Side-chain replacements in a minibinder against a Bacteroidales tetratricopeptide repeat protein

The target was a tetratricopeptide repeat protein from Bacteroidales.

Target sequence: MNAPEAIKLLSDYIARNPEDDEAYTLRGLKHFGNGQRALAINDYLEAIRINPESRARLALKSANEILDFYNKDLFNP

Starting binder sequence: MSAFEELENELEKVKDEYVESDEDFDEAMVKVNSKMKPIVKKFLKKLKKSGKSSPLEEKKAKGLMIDVLMKFMEEKLERKFSSQ

Computed backbone of the complex, before any changes:
């Protein structure tokens, strides 16, 4: 299943289960892997809002570290 | 195969092992981290010995590990989520 298909299925699931922080975490991970970084961050933040101890905290930390690496290196080759 | 491709393959083997394991997300995450860190350290030591080490290569190797960790989180959650 490709990322857009998985995101669609997760979005349908979230519509039925809007307080499941792990579903938002997974959709954020799919978005990040699909290059949709802003959407990924938004999903991680929603998961953390729902559950302050969400595993999305780890995903968000990792995403920020990757973005810091690429932004620094791209502007200073 | 480039050295970074070999590093990625090695890290992905660890990822796949713990995605497939019966361990829960938190247990598997700890083990994945503990196994990947020595692999990256050994790789960087090897680059230093060959005179190919720099801050850029170090950041690239660490970034690659984090990329694989994010793939681990995605795949481990997806398996757990699909079983619901």
């Amino acid at each position: 299943m490709n990322a857009p298909e998985a995101i669609k299925l997760l979005s349908d699931y979230i519509a039925r289960n809007p307080e499941d922080d792990e579903a938002y975490t997974l959709r954020g991970l799919k978005h990040f892997g699909n290059g949709q970084r802003a959407l990924a961050i938004n999903d991680y933040l929603e998961a953390i809002r729902i559950n302050p101890e969400s595993r999305a905290r780890l995903a968000l930390k990792s995403a920020n570290e990757i973005l810091d690496f690429y932004n620094k290196d791209l502007f200073n080759p | 195969m480039s050295a970074f491709e070999e590093l990625e393959n090695e890290l992905e083997k660890v990822k796949d092992e713990y995605v497939e394991s019966d361990e829960d997300f938190d247990e598997a995450m700890v083990k994945v981290n503990s196994k990947m860190k020595p692999i990256v350290k050994k790789f960087l030591k090897k680059l230093k010995k060959s005179g190919k080490s720099s801050p850029l290569e170090e950041k690239k190797a660490k970034g690659l590990m984090i990329d694989v960790l994010m793939k681990f989180m995605e795949e481990k959650l997806e398996r757990k989520f699909s079983s619901q």

All structures and effects on binding described here were computed, and none was measured in a laboratory.

The first variant, E74V+F81Y, was predicted to weaken binding greatly. In the binder's third helix, E74 had formed a salt bridge with target K30, while F81 lay against target Y13, A23 and L26. Valine removed the charge and tyrosine added a polar hydroxyl. The variant could not be placed reliably, leaving the cause open, and the starting design remained the reference.

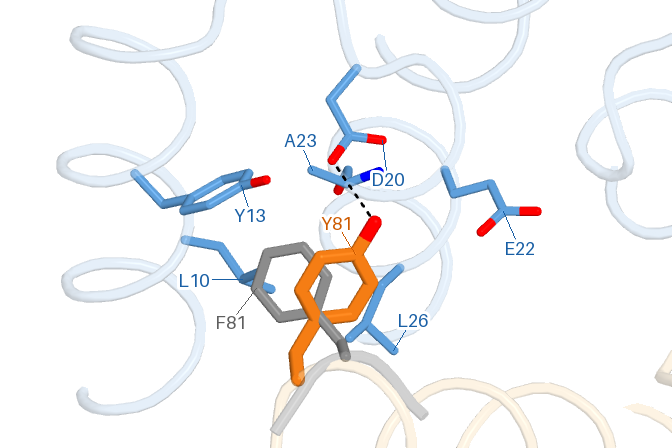
F81Y beside target Y13, A23 and L26, with the old side chain gray, the new one orange and target residues blue. Dashes in these pictures mark polar contacts in a single prediction; some don't hold up in repeat predictions, and the text doesn't count them.

K60R+D67M ranked better and became the reference. On the third helix, D67 had only grazed target I66 and Y70, whereas methionine settled against that isoleucine. R60 brushed target F69, where lysine had made no lasting contact. Exchanging a carboxylate for a nonpolar chain beside a hydrophobic residue plausibly helped, although neither replacement was tried alone.

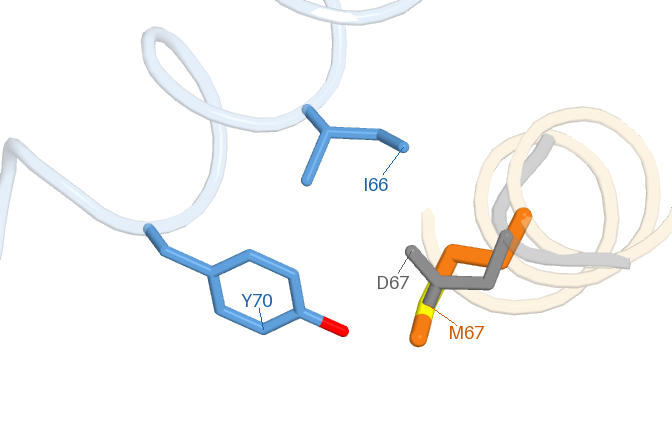
D67M with target I66 and Y70.

F25E+K59M brought a large predicted loss. Binder F25, in the second helix, had rested against target R55, and binder K59, in the third, against target F69. Glutamate might seem a natural partner for arginine, but no dependable pose emerged to show such a pairing.

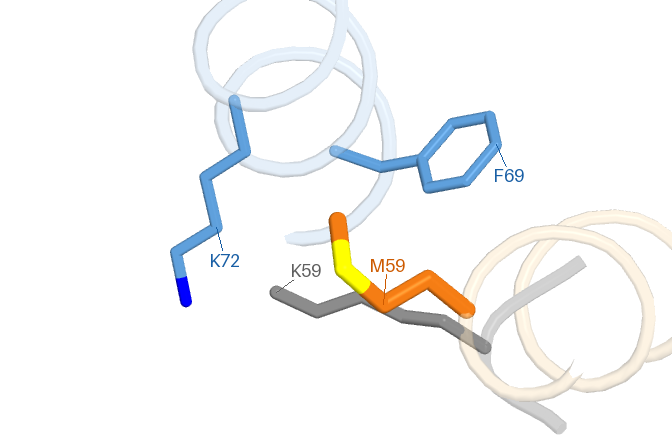
K59M with target F69 and K72.

E74W+Q84L was computed to be strongly unfavorable. Tryptophan extended the contacts of binder position 74 to target A6 and L10, and leucine at the binder's tail lay against target Y13, which glutamine had scarcely reached. However, target K30 lost its salt bridges to both E74 and E78 of the binder. The added nonpolar contact apparently could not make up for them.

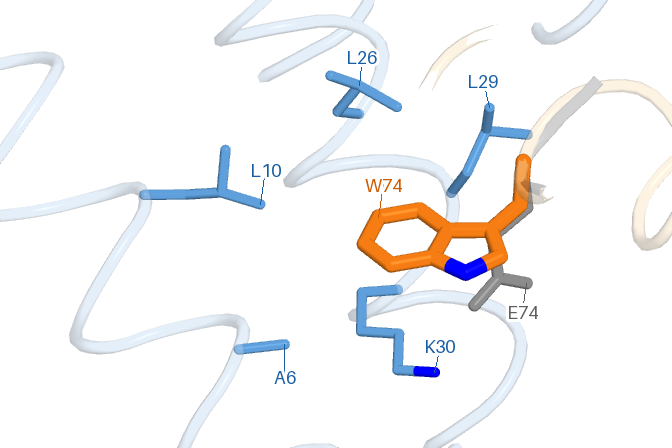
E74W among target A6, L10, L26, L29 and K30.

With R60S+M70L, predicted binding was much weaker. Serine skimmed target F69 much as arginine had. Binder M70, in the third helix, had nestled among target L29, F32, S62 and A63, and leucine traded A63 for A59. A branched side chain may fit this hollow less well than flexible methionine.

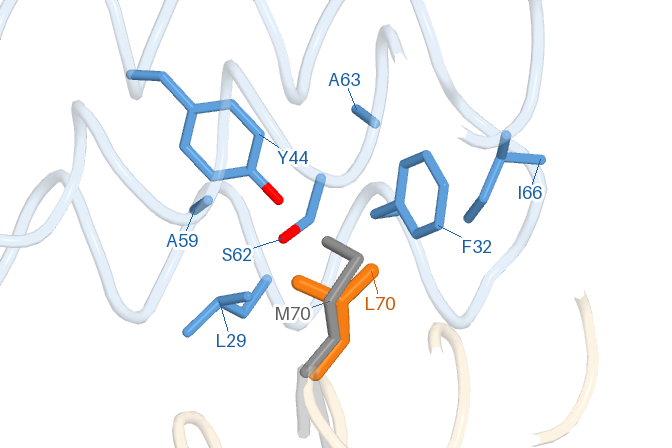
M70L among target L29, F32, A59, S62 and A63.

E78H+K80R ranked about level with the reference and was not kept. Near the end of the third helix, histidine stayed against target L26 and replaced the salt bridge to target K30 with a hydrogen bond. Arginine kept the bridge to target E22 and added one to target D20. Both preserved their polar partners, which may explain the tolerance.

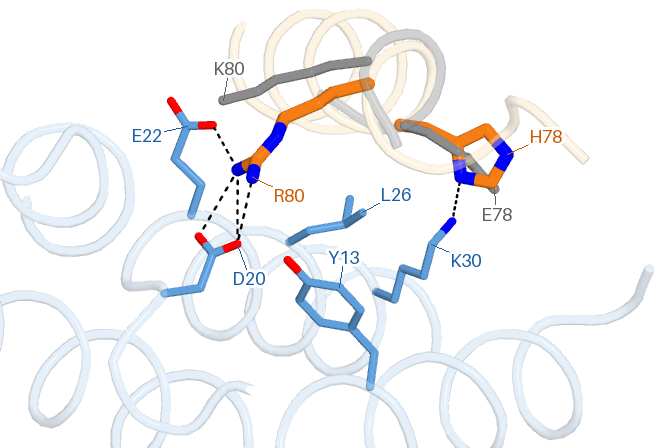
E78H+K80R with target D20, E22, L26 and K30.

K80W+F81L ranked far worse. Tryptophan touched target E22 but could not form lysine's salt bridge, and leucine retained target E22 and L26 while losing the phenylalanine's contacts with Y13 and A23. Either could have contributed, though removing a positive charge beside an acidic patch was a likely cost.

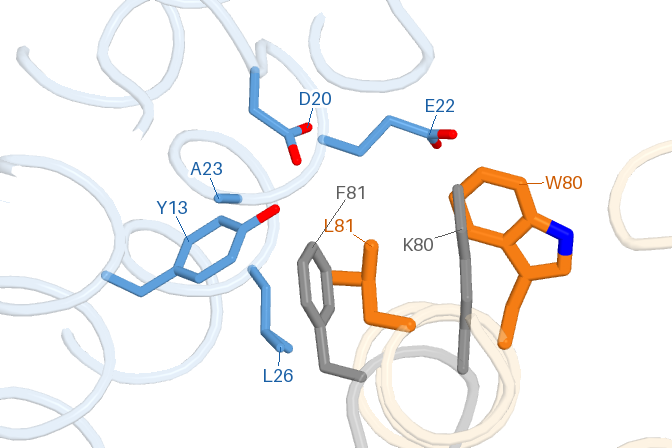
K80W+F81L with target Y13, D20, E22, A23 and L26.

F25V+K80S was predicted to weaken binding. Valine still met target R55, though with a smaller side chain than phenylalanine. Serine gave up the salt bridge to target E22 and found no steady partner. This again suggested that binder position 80 benefits from a long, basic residue.

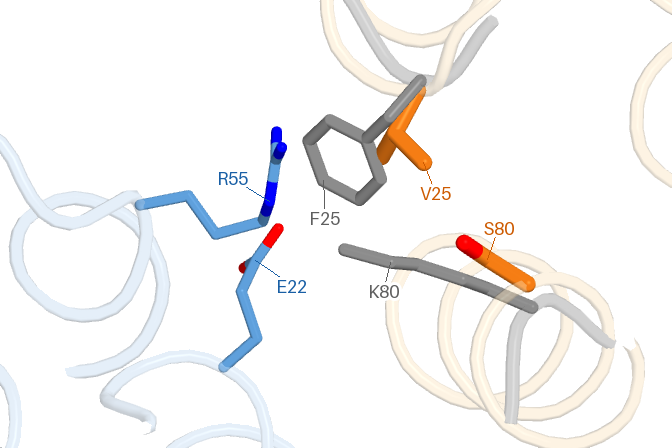
F25V+K80S with target E22 and R55.

L69I+F81L gave a predicted gain and became the reference. Neither residue at binder position 69 engaged the target steadily. L81 held target A23 and L26 but let go of Y13 and E22, while binder L77 and K80 now pressed against E22. The smaller leucine may have let this helix end settle differently, though isoleucine could have acted indirectly. Since F81L had also accompanied K80W, that earlier loss probably owed more to the tryptophan.

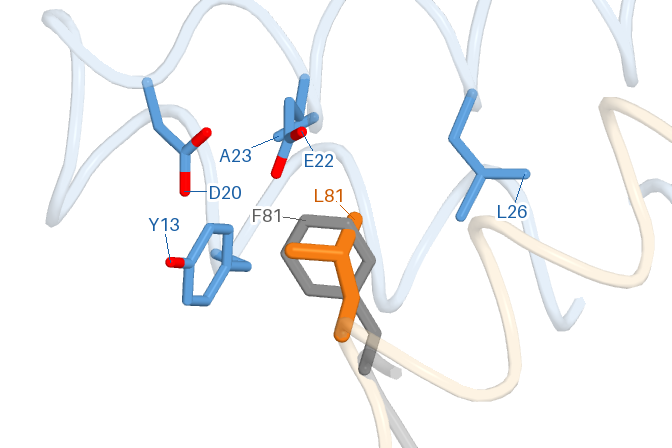
F81L with target Y13, E22, A23 and L26.

Predicted binding was weaker with M70L+M73L. Binder L70 reached target A59 but lost L29 and A63. One helical turn along, M73 had touched target L29, L58 and A59, whereas leucine kept L29 and otherwise met only R55. Both replacements preserved hydrophobicity, so side-chain shape and reach seemed to matter here.

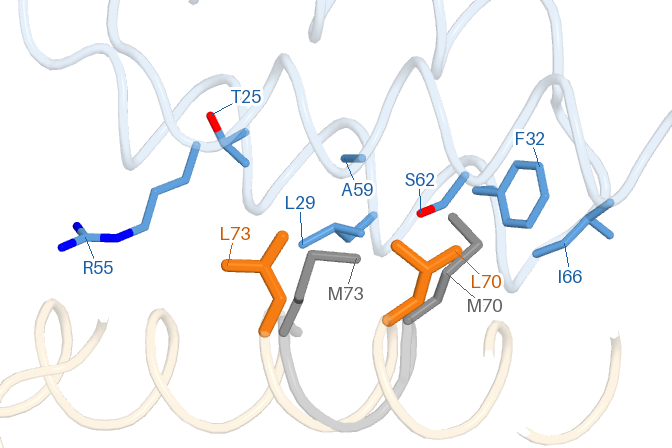
M70L+M73L with target L29, F32, R55, A59 and S62.

E74P+L77Q was computed to be highly unfavorable. Proline removed the carboxylate that had paired with target K30 and probably disturbed the binder's third helix. Glutamine put a polar amide where leucine had lain against target E22 and T25. With no trustworthy pose for the variant, these explanations remained inferences.

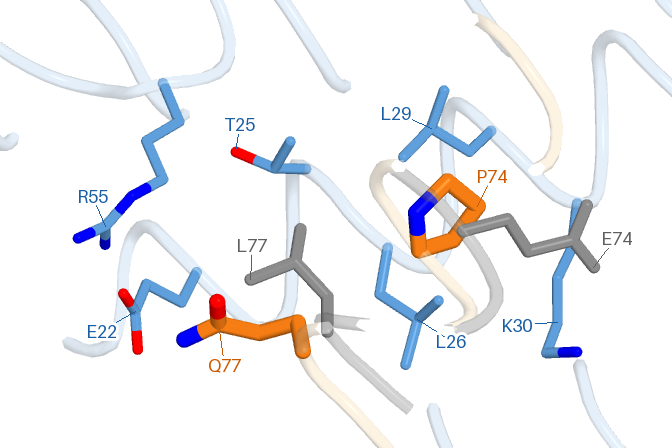
E74P+L77Q laid onto the reference's pose, with target E22, T25, L29 and K30.

A large predicted loss followed M29E+M70L. In the binder's second helix, glutamate kept methionine's contact with target L58, putting a charge against a nonpolar side chain. Binder L70 again lost target L29 and A63 and gained A59. Every variant containing M70L had ranked worse, which cast suspicion on it, although it always had a companion.

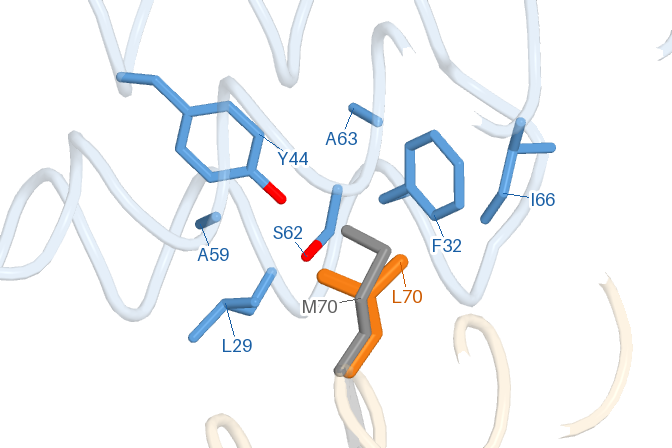
M70L with target L29, F32, A59, S62 and A63.

L56Y+L77M ranked worse. Tyrosine, early in the third helix, only brushed target D73, where leucine had made no steady contact. M77 kept target E22 and T25, but binder L81 shifted from target A23 and L26 toward Y13, and binder K80 lay less closely against target E22. The cost may have come from these displaced neighbors.

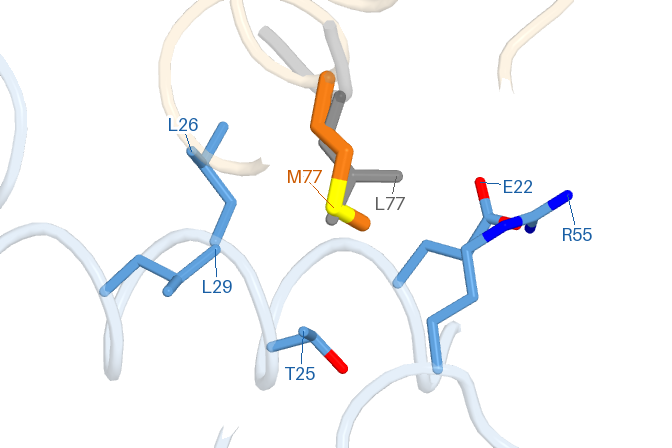
L77M with target E22, T25 and L26.

K59F+I66K was predicted to weaken binding sharply. Phenylalanine lay against target F69, as lysine had. Binder I66, in the third helix, had covered target S62, E65 and I66; lysine formed a salt bridge with E65 and kept the isoleucine contact but lost S62. Binder M29 also left target L58. A new ion pair perhaps could not repay crowding a charge into a largely nonpolar patch.

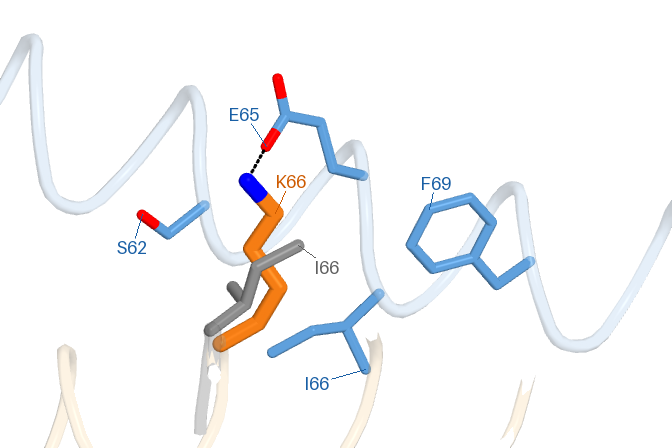
I66K with target S62, E65, I66 and F69.

For D26S+L81M, predicted binding was far weaker. Binder D26, in the second helix, had formed a salt bridge with target R55, which serine hardly reached. Methionine kept leucine's contacts with target A23 and L26, though binder K80 eased away from target E22. The missing bridge was the likelier cause.

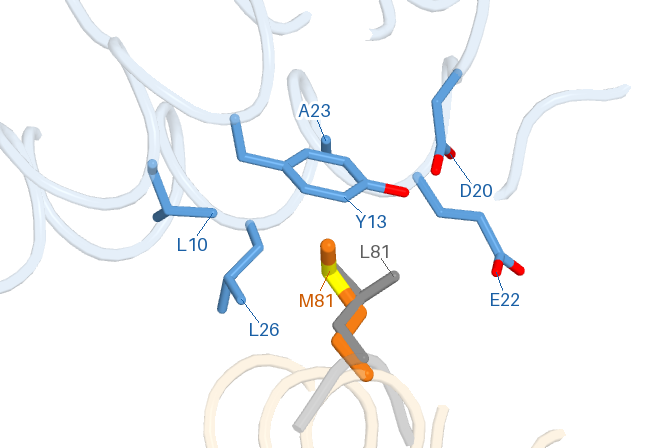
L81M with target A23 and L26.

L56E+M70K produced a large predicted loss. Binder L56 had no regular target partner, whereas M70 had sat among target L29, F32, S62 and A63. Burying lysine's charge there would be expected to cost heavily, but the variant yielded no reliable pose to confirm this.

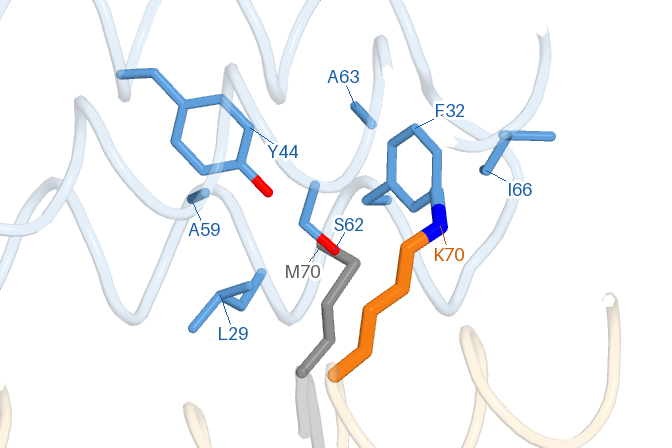
M70K with target L29, F32, S62 and A63.

L56F+L81K ranked much worse. Phenylalanine enlarged a binder position with no steady target contact, and lysine put a charge where leucine had covered target A23 and L26. The variant's placement was uncertain, so a mismatch with that nonpolar patch was only a plausible explanation.

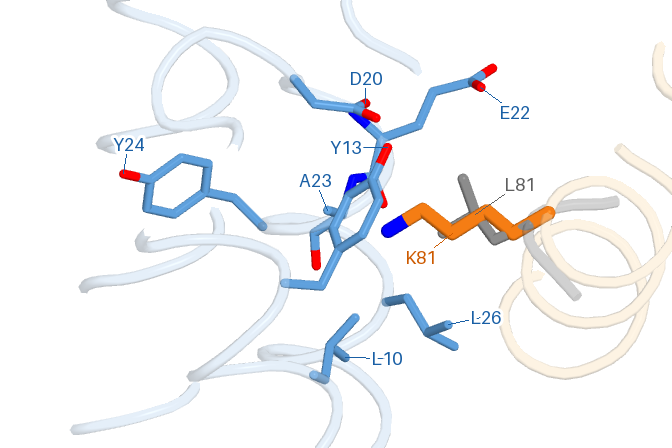
L81K laid onto the reference's pose, with target A23 and L26.

F25Y+I66V left predicted binding essentially unchanged and was not adopted. Tyrosine preserved an aromatic ring against target R55. Valine kept target S62 and I66 but lost E65, while binder L81 moved from target A23 toward E22. Both replacements conserved the original chemistry, which probably made them easy to accommodate.

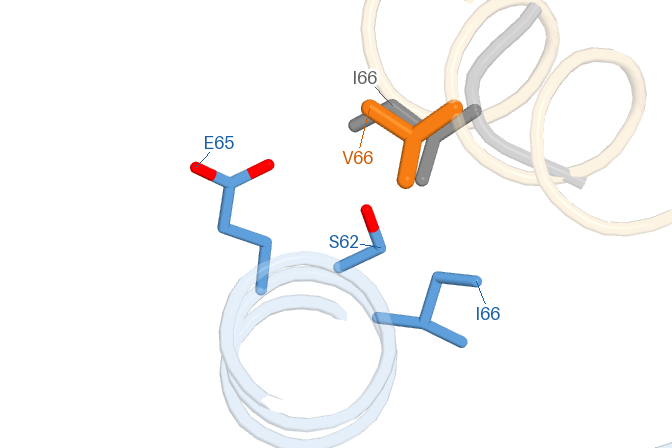
I66V with target S62, E65 and I66.

The best design overall carried K60R+D67M+L69I+F81L. It ranked far better than the starting design, and its interface was predicted with confidence.

Final binder sequence: MSAFEELENELEKVKDEYVESDEDFDEAMVKVNSKMKPIVKKFLKKLKKSGKSSPLEEKRAKGLMIMVIMKFMEEKLERKLSSQ

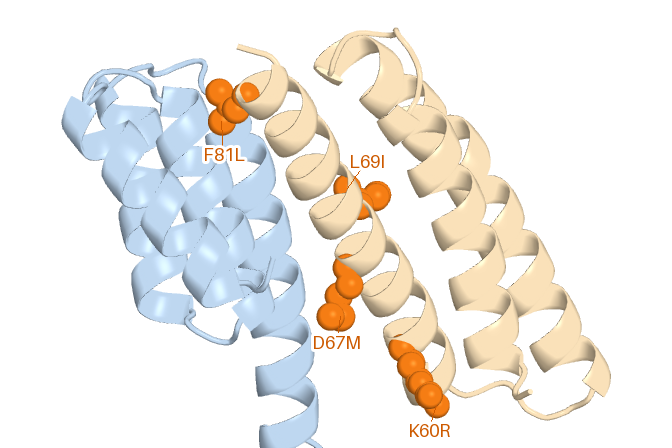
The final complex, with the target pale blue, the binder pale orange and side chains that differ from the start as orange spheres.

Because replacements came in pairs, preferences at single positions remain inferences. The predictions favor a nonpolar stripe along the binder's third helix: isoleucine or valine at 66 and methionine at 67 against target I66, methionines at 70 and 73 over target L29, F32, L58 and A63, leucine at 77 against target T25, and leucine at 81 on target A23 and L26. From the second helix, they favor methionine at 29 against target L58 and an aromatic ring at 25 against target R55.

Around this stripe, the predictions favor complementary charges: binder D26 for target R55, binder E74 and a glutamate or possibly histidine at 78 for target K30, and lysine or arginine at 80 for target E22. They argue against charges at binder positions 25, 29, 66, 70 and 81, leucine in place of the central methionines, proline within the contact helix, and trading the salt bridges at 26, 74 or 80 for uncharged side chains, even ones that touch more of the target.